A binder for this site on the DUF3883 domain-containing protein from Bacillaceae has to solve two chemical problems at once. It must cover the nonpolar side chains displayed on a set of β-strands, while accommodating the polar loops and charged residues around them. Every structure and binding outcome below is computed, and should be read as a plausible estimate rather than a measurement.

Target sequence: MRSFKEDGSPLYLEVKTTKGGINSDFFISPNELAFSEEHSNSYQLIRVYEYNSATNSGKFYKVEGNLNKKLNLRSVQYSARF

Starting minibinder, 75 residues: QNYSEEQLNRMKLLMAARMMARLGFEPSDSPEAAERVINAVRPEAQEAVKQGKVTQKDADRITQKARNFILGAMQ

Predicted complex (target, then binder):
Amino acid sequence: MRSFKEDGSPLYLEVKTTKGGINSDFFISPNELAFSEEHSNSYQLIRVYEYNSATNSGKFYKVEGNLNKKLNLRSVQYSARF
Amino acid sequence: QNYSEEQLNRMKLLMAARMMARLGFEPSDSPEAAERVINAVRPEAQEAVKQGKVTQKDADRITQKARNFILGAMQ
Repeated sequence: MRSFKEDGSPLYLEVKTTKGGINSDFFISPNELAFSEEHSNSYQLIRVYEYNSATNSGKFYKVEGNLNKKLNLRSVQYSARF
Repeated sequence: QNYSEEQLNRMKLLMAARMMARLGFEPSDSPEAAERVINAVRPEAQEAVKQGKVTQKDADRITQKARNFILGAMQ
């Protein structure tokens, strides 16, 4: 999701939600990962956790910049061809 | 455009997240910082009304939902 900082420079924002706790996993596509590396000075991921849609409540943390440097990643899928 | 309650909850979440990211808000920040974020959601929602994306009634609901979310997330 594209937005802008207060100074007018680009801000790229991703929001991922879960009803689960702060330690629950989430998935990042190779494209999202590459994008965060390419735009590390303008990228934020906001993870909303303990989200309850009935009460419209939740907590969050931010991950800013290159996701490969900021997160513990584990491969879960491979694309293969001959 | 007719929106369900779930769609409005999603829209408020995205607007709140956008303002929190733009203004640099953290859950540990002061109540004054939270109020600045909350105040920034209203003009964002009004712009959506001007663009015909939501009704004024929905924009008011989105603004209130965003306020409740931000205040509830504070530490």

In the starting model, binder helix 1 places L13 and L14 on target V15, A21 on target L13, and M20 on target F60. The following loop brings binder F25 and P27 to the same phenylalanine. From helix 3, binder A73 also meets target F60, and binder F69 lies against target V48, Y51, S57 and G58. Each mutant is made from the template, the best design so far, and all changes are in the binder.

## Mutant 1: E26->D/F69->Y

Modeling suggests that, upon E26->D/F69->Y, the binder loses much of its affinity. In the template, loop residue E26 rests on target K62, near the like charge of target E64, while F69 covers target V48 and its neighbors. The mutant cannot be placed reliably. Burying a tyrosine hydroxyl may be costly, but the shorter acid could also contribute.

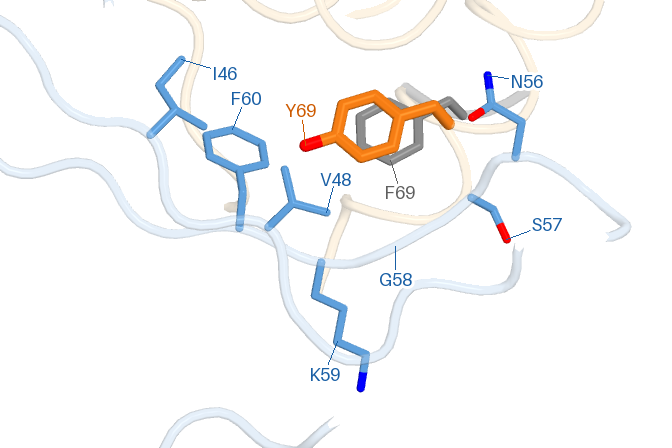
F69->Y near target V48, G58 and F60, with the old side chain in gray, the new one in orange and target residues in blue. Dashes in these pictures mark polar contacts in a single prediction; only those that persist from model to model count as bonds in the text.

## Mutant 2: A21->N/A73->L

The A21->N/A73->L mutant shows far poorer predicted binding. Binder A21 originally touches target L13 and hydrogen-bonds through its backbone to target Q44, while binder A73 meets target F60. No dependable pose emerges with both enlarged. A polar amide plausibly fits badly against the target leucine, although its effect is not isolated.

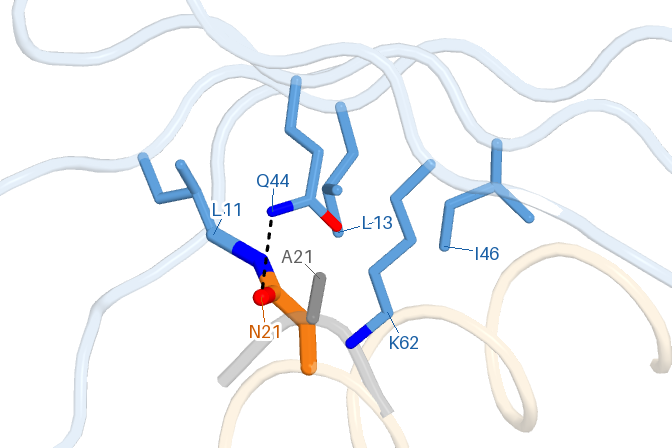
A21->N beside target L11, L13, Q44 and I46.

## Mutant 3: F69->Y/Q75->E

Once F69->Y/Q75->E is in the sequence, affinity is expected to be much lower. The binder's placement is again uncertain. Its terminal Q75 has no stable target contact to lose, so suspicion falls on the tyrosine shared with mutant 1, whose hydroxyl may shed water without finding a hydrogen-bond partner.

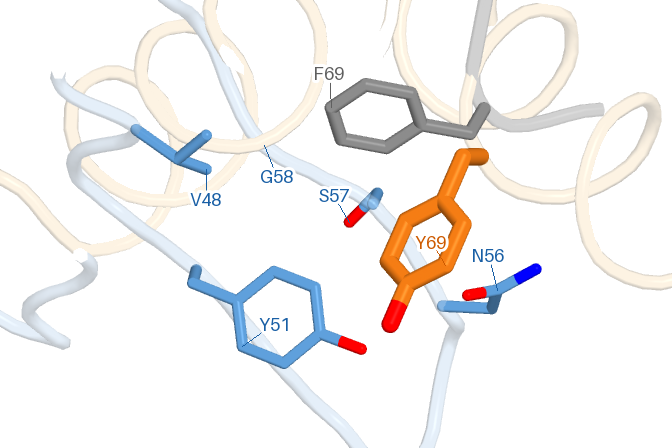
F69->Y, laid onto the template's pose, with target V48, Y51, S57 and G58.

## Mutant 4: R22->N/E26->R

In the prediction, the R22->N/E26->R mutant seems to bind far less strongly than the template. Binder R22 lies along target F4 and K5 and hydrogen-bonds to the F4 backbone, whereas the shorter asparagine only grazes this stretch. Arginine at 26 might look complementary to target E64, yet finds no lasting partner. The pose shifts, and the backbone hydrogen bonds from binder M20 to target K62 and binder A21 to target Q44 disappear.

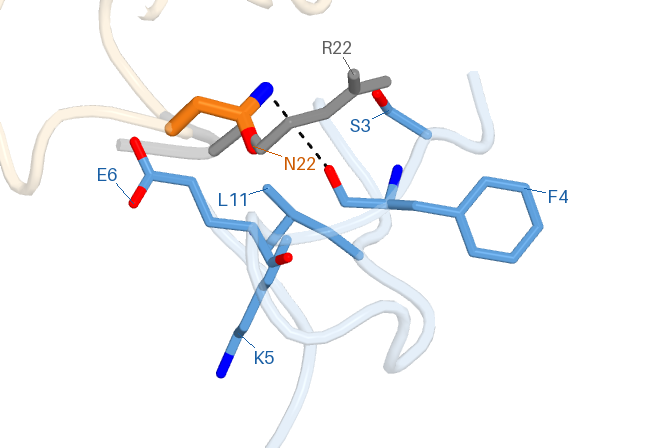
R22->N alongside target S3, F4, K5 and E6.

## Mutant 5: L14->K/F25->L

The computed outcome of L14->K/F25->L is a large loss of binding. One change puts a charge where binder L14 meets target V15, and the other removes the aromatic ring that meets target F60. Either could weaken the nonpolar interface, and without a trustworthy pose the new contacts are unknown.

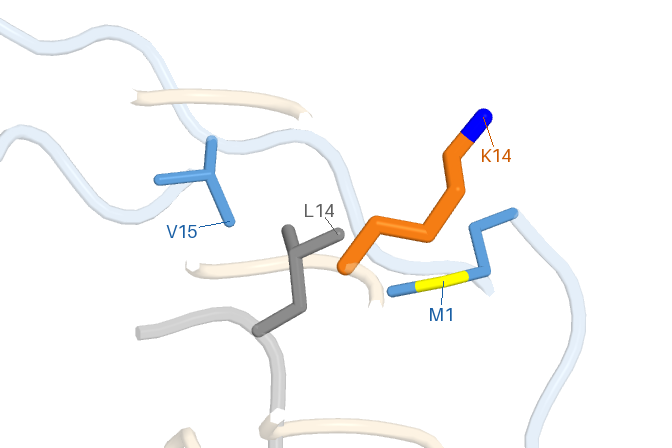
L14->K near target M1 and V15.

## Mutant 6: P27->I/F69->W

Modeling suggests that P27->I/F69->W sharply reduces affinity. Binder P27 contacts target F60 and, as a proline, restricts the shape of its loop. Isoleucine may relax that restraint, while tryptophan may be too large for the space binder F69 occupies against target S57 and G58. The mutant has no well-defined pose with which to check either idea.

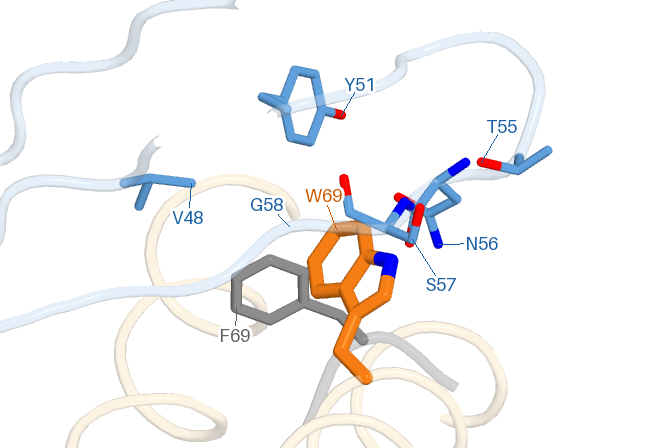
F69->W, superimposed on the template's pose, with target V48, Y51, S57 and G58.

## Mutant 7: F25->M/K65->R

The F25->M/K65->R mutant shows much poorer modeled binding. In the template, binder F25 contacts target F60 and binder K65 contacts target N56, and their backbones hydrogen-bond to target K62 and N56, respectively. No reliable complex is obtained after the changes. Together with mutant 5, this hints that position 25 needs an aromatic ring.

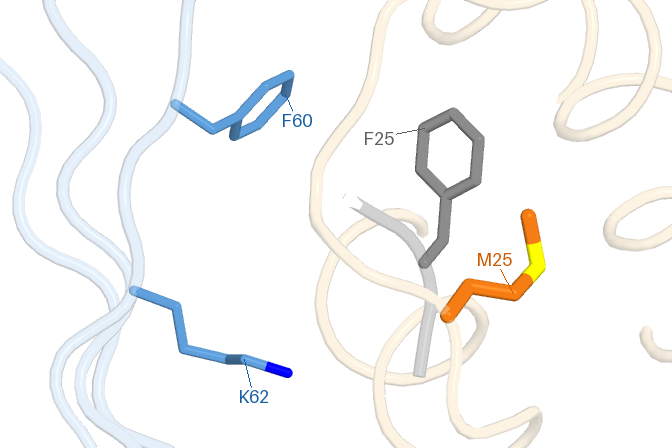
F25->M next to target F60 and K62.

## Mutant 8: N9->S/R10->M

With N9->S/R10->M in the sequence, predicted affinity is much higher. Binder N9 only skims the target loop, whereas S9 settles against target S53 and hydrogen-bonds to its backbone. Position 10 stays peripheral, brushing target V15 before and Y51 after. Binder L13 also trades target V15 for Y51, and the backbone of binder G72 gains a hydrogen bond to target K59.

The small serine may let helix 1 seat more closely, although removing the arginine's charge could help too. This mutant becomes the template.

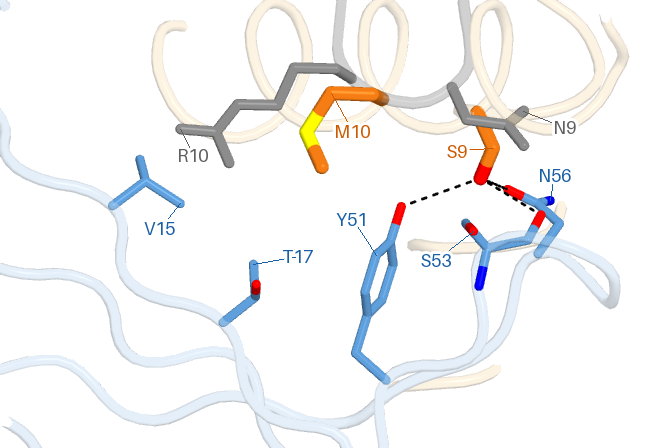
N9->S/R10->M with target V15, Y51, S53 and N56.

## Mutant 9: L13->F/A17->K

The L13->F/A17->K mutant appears, as modeled, to bind far more weakly than the template. Binder L13 now sits against target V48 and Y51, and binder A17 lies just within reach of target L13, V15 and I46. The mutant finds no convincing pose. Lysine probably suits that nonpolar patch poorly, and phenylalanine may add crowding.

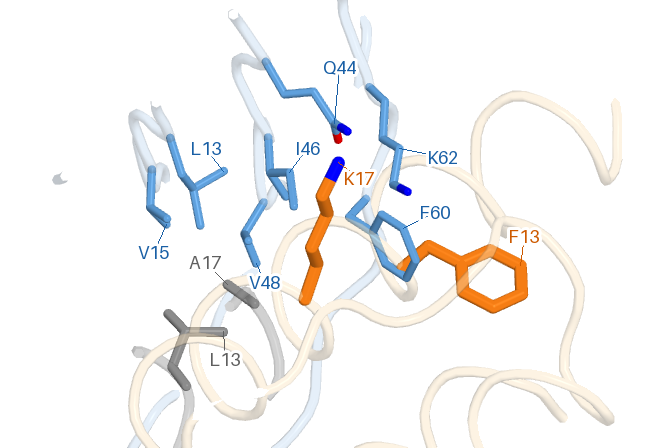
L13->F/A17->K, laid onto the template's pose, with target L13, V15, I46 and V48.

## Mutant 10: K12->A/R18->K

The predicted outcome of K12->A/R18->K is a gain in binding. Binder K18 reaches target M1 as well as S3, which the arginine already contacts. Alanine at 12 gives up a hydrogen bond to target N56, suggesting that this bond is dispensable. Binder S9 shifts its packing from target S53 to N56, and binder F69 from target Y51 to F60.

Alanine's helix preference or the adjusted packing may contribute, but neither change can be credited alone. Both are carried into the template.

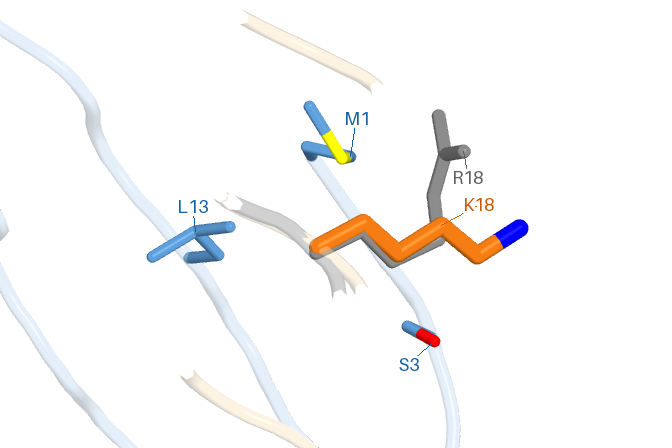
R18->K beside target M1, S3 and L13.

## Mutant 11: A17->L/E26->D

Modeling suggests that the binder loses considerable affinity upon A17->L/E26->D. Leucine turns the alanine's marginal contacts into packing against target V15, I46 and V48, but binder L13 loses target V48 and binder K18 loses target S3. The shorter D26 no longer holds target K62. Filling one space may therefore displace useful contacts, though the aspartate may share the blame.

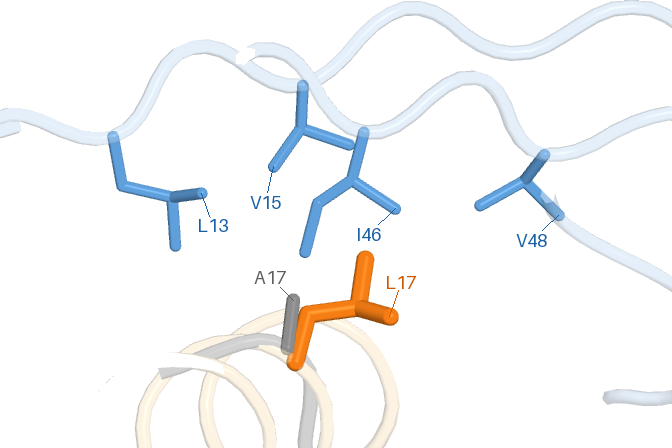
A17->L among target L13, V15, I46 and V48.

## Mutant 12: L14->F/A17->E

The L14->F/A17->E mutant shows far weaker computed binding. Glutamate brings a carboxylate toward target L13, V15 and I46, whose side chains cannot compensate its charge. Phenylalanine may also disturb the fit of binder L14 against target M1 and V15. Both explanations are inferences, since the binder's position is unresolved.

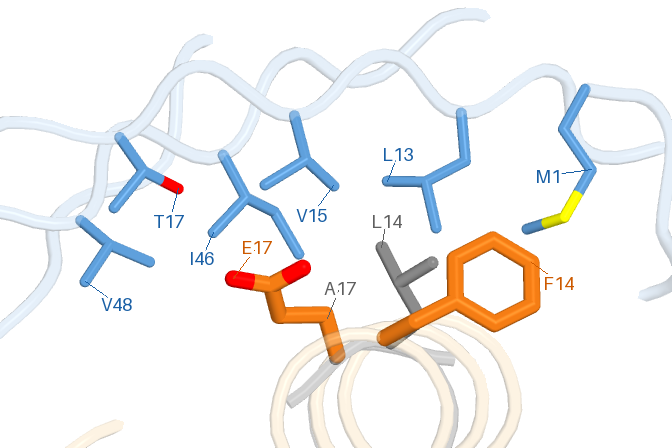
L14->F/A17->E with target M1, L13, V15 and I46.

## Mutant 13: E6->D/G24->A

Once E6->D/G24->A is introduced, affinity is expected to be lower. Binder positions 6 and 24 make only glancing contact with target S53 and K62, respectively, both before and after, so local contacts do not explain the decline. Elsewhere, binder S9 exchanges its hydrogen bond to target S53 for one to N56, binder K65 loses its bond to target N56, and binder L13 leaves target V48.

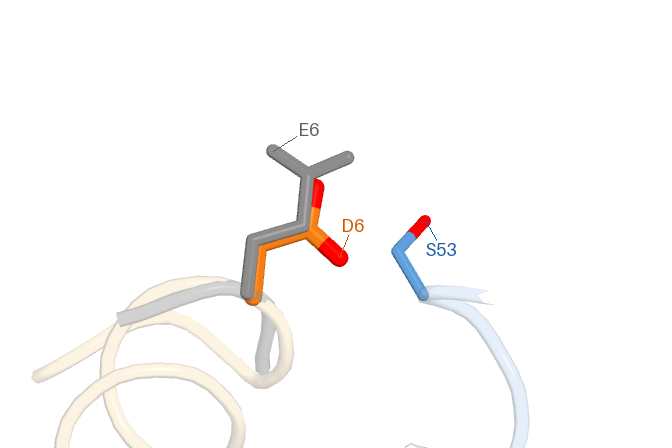
Binder E6->D near target S53.

## Mutant 14: A17->M/K18->V

The A17->M/K18->V mutant is predicted to bind much less strongly than the template. Methionine engages target V15 and I46, and valine keeps target M1 while trading target S3 for L13. However, binder L13 loses target V48, and the hydrogen bonds from binder S9 to target S53 and binder M20 to target K62 break. As in mutant 11, a long side chain at 17 may unseat helix 1.

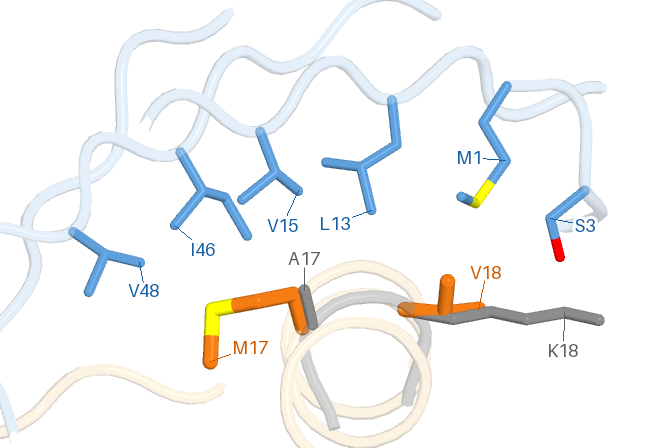
A17->M/K18->V with target M1, S3, L13, V15 and I46.

## Mutant 15: E5->D/L23->N

The modeled outcome of E5->D/L23->N is a loss of binding. Neither acid at binder position 5 engages the target steadily. Binder L23 rests against target E6, which asparagine scarcely reaches, so reduced packing is a plausible cause. The hydrogen bond from binder S9 again moves from target S53 to N56, and binder L13 loses target V48.

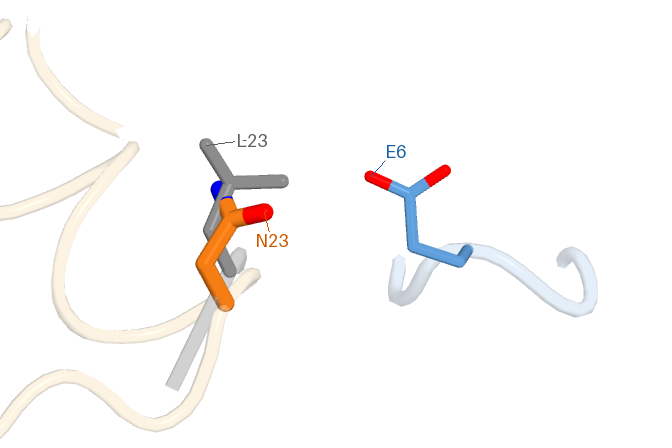
L23->N beside target E6.

## Mutant 16: L14->K/A66->F

Modeling suggests a steep fall in affinity upon L14->K/A66->F. Lysine retains the leucine's contact with target M1 but loses V15, and F66 finds no stable partner where alanine grazes target N56. Binder S9 and M20 lose their hydrogen bonds to target S53 and K62. Read alongside mutant 5, this suggests that target V15 prefers a nonpolar neighbor.

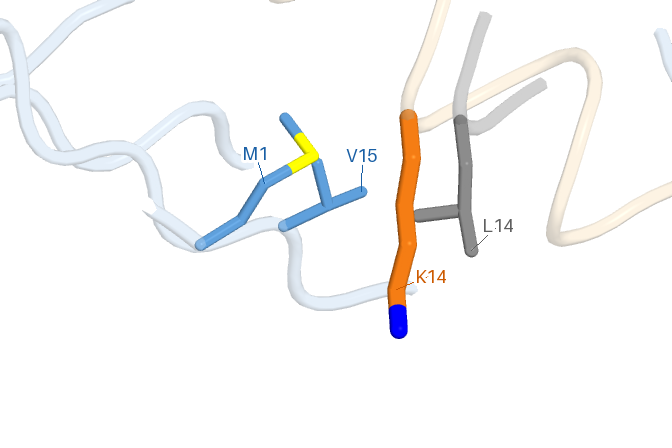
L14->K with target M1 and V15.

## Mutant 17: L23->Y/F25->Y

The L23->Y/F25->Y mutant shows essentially unchanged predicted binding. Binder Y23 still meets target E6, and Y25 preserves both the packing on target F60 and the backbone bond to target K62, consistent with an aromatic preference at 25. Binder R22 gains a backbone bond to target E6, while binder G72 loses its bond to target K59. The template is retained.

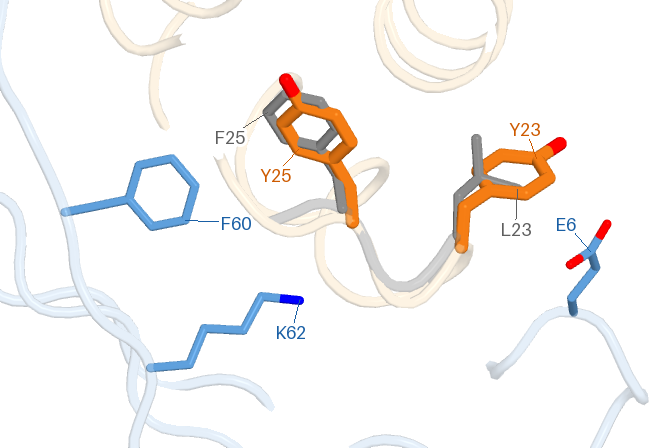
L23->Y/F25->Y next to target E6, F60 and K62.

## Mutant 18: A17->V/A73->F

The A17->V/A73->F mutant seems, in the prediction, to bind about as strongly as the template. Valine makes fuller contact with target V15 and I46, and phenylalanine reaches target G58 in addition to F60. These gains may be offset as binder K18 leaves target S3 and binder M20 loses its bond to target K62. Neither change is kept, but the tolerance of bulk at 73 points toward A21->N as the likelier problem in mutant 2.

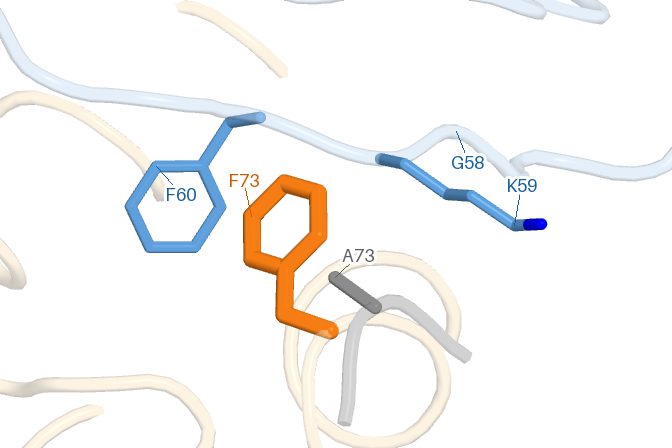
A73->F beside target G58, K59 and F60.

## Mutant 19: A12->K/R22->Y

The computed outcome of A12->K/R22->Y is a large loss of binding. In the template, binder A12 lightly touches target N56 and binder R22 lies along target K5; the mutant has no credible pose. Because K12 is compatible with binding in earlier modeled complexes, replacing the flexible arginine with a rigid ring is the more likely cause.

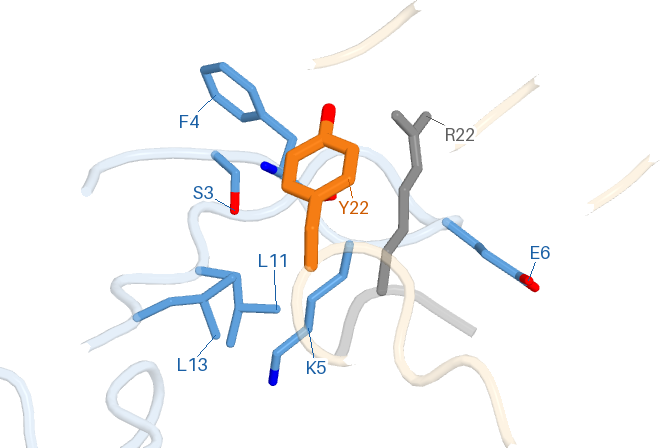
R22->Y near target S3, F4, K5 and E6.

## The final design and the target's preferences

The best design is mutant 10, which carries N9->S/R10->M/K12->A/R18->K. Its interface is modeled with confidence, and it is predicted to bind far better than the starting design.

Final sequence: QNYSEEQLSMMALLMAAKMMARLGFEPSDSPEAAERVINAVRPEAQEAVKQGKVTQKDADRITQKARNFILGAMQ

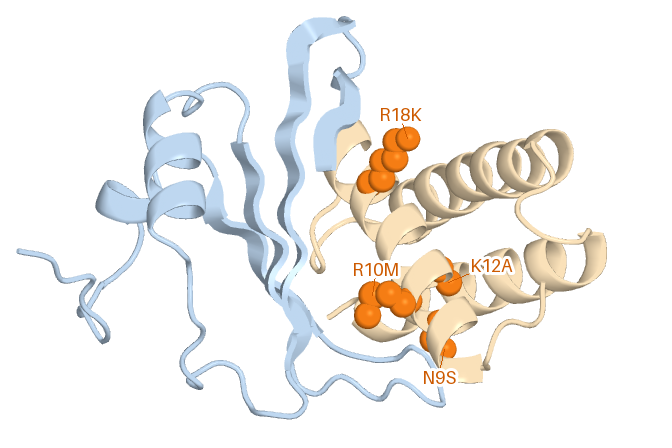
The whole final complex, with the target in pale blue, the binder in pale orange and side chains that differ from the start as orange spheres.

The predictions favor a closely fitted nonpolar center: binder L13 on target V48 and Y51, binder L14 on target M1 and V15, and binder M20, F25, P27, F69 and A73 around target F60. Phenylalanine is preferred at binder position 69 and an aromatic ring at 25. Small nonpolar residues suit 17 and 21, with valine tolerated at 17 alongside phenylalanine at 73.

At the edges, they favor binder S9 bonded to the backbone of target S53, accompanied by M10, A12 and K18. Binder R22, a sizable side chain at 23, and E26 supply packing against target K5, E6 and K62, while the binder backbone hydrogen-bonds to target N56, K59 and K62.

Because every mutant carries two changes, preferences at single positions remain inferences. Within that limit, the predictions favor avoiding charge at binder positions 14 and 17, long side chains at 17, asparagine at 21, 22 or 23, and tyrosine or tryptophan at 69, as well as added bulk that gains local contacts at the expense of the surrounding fit.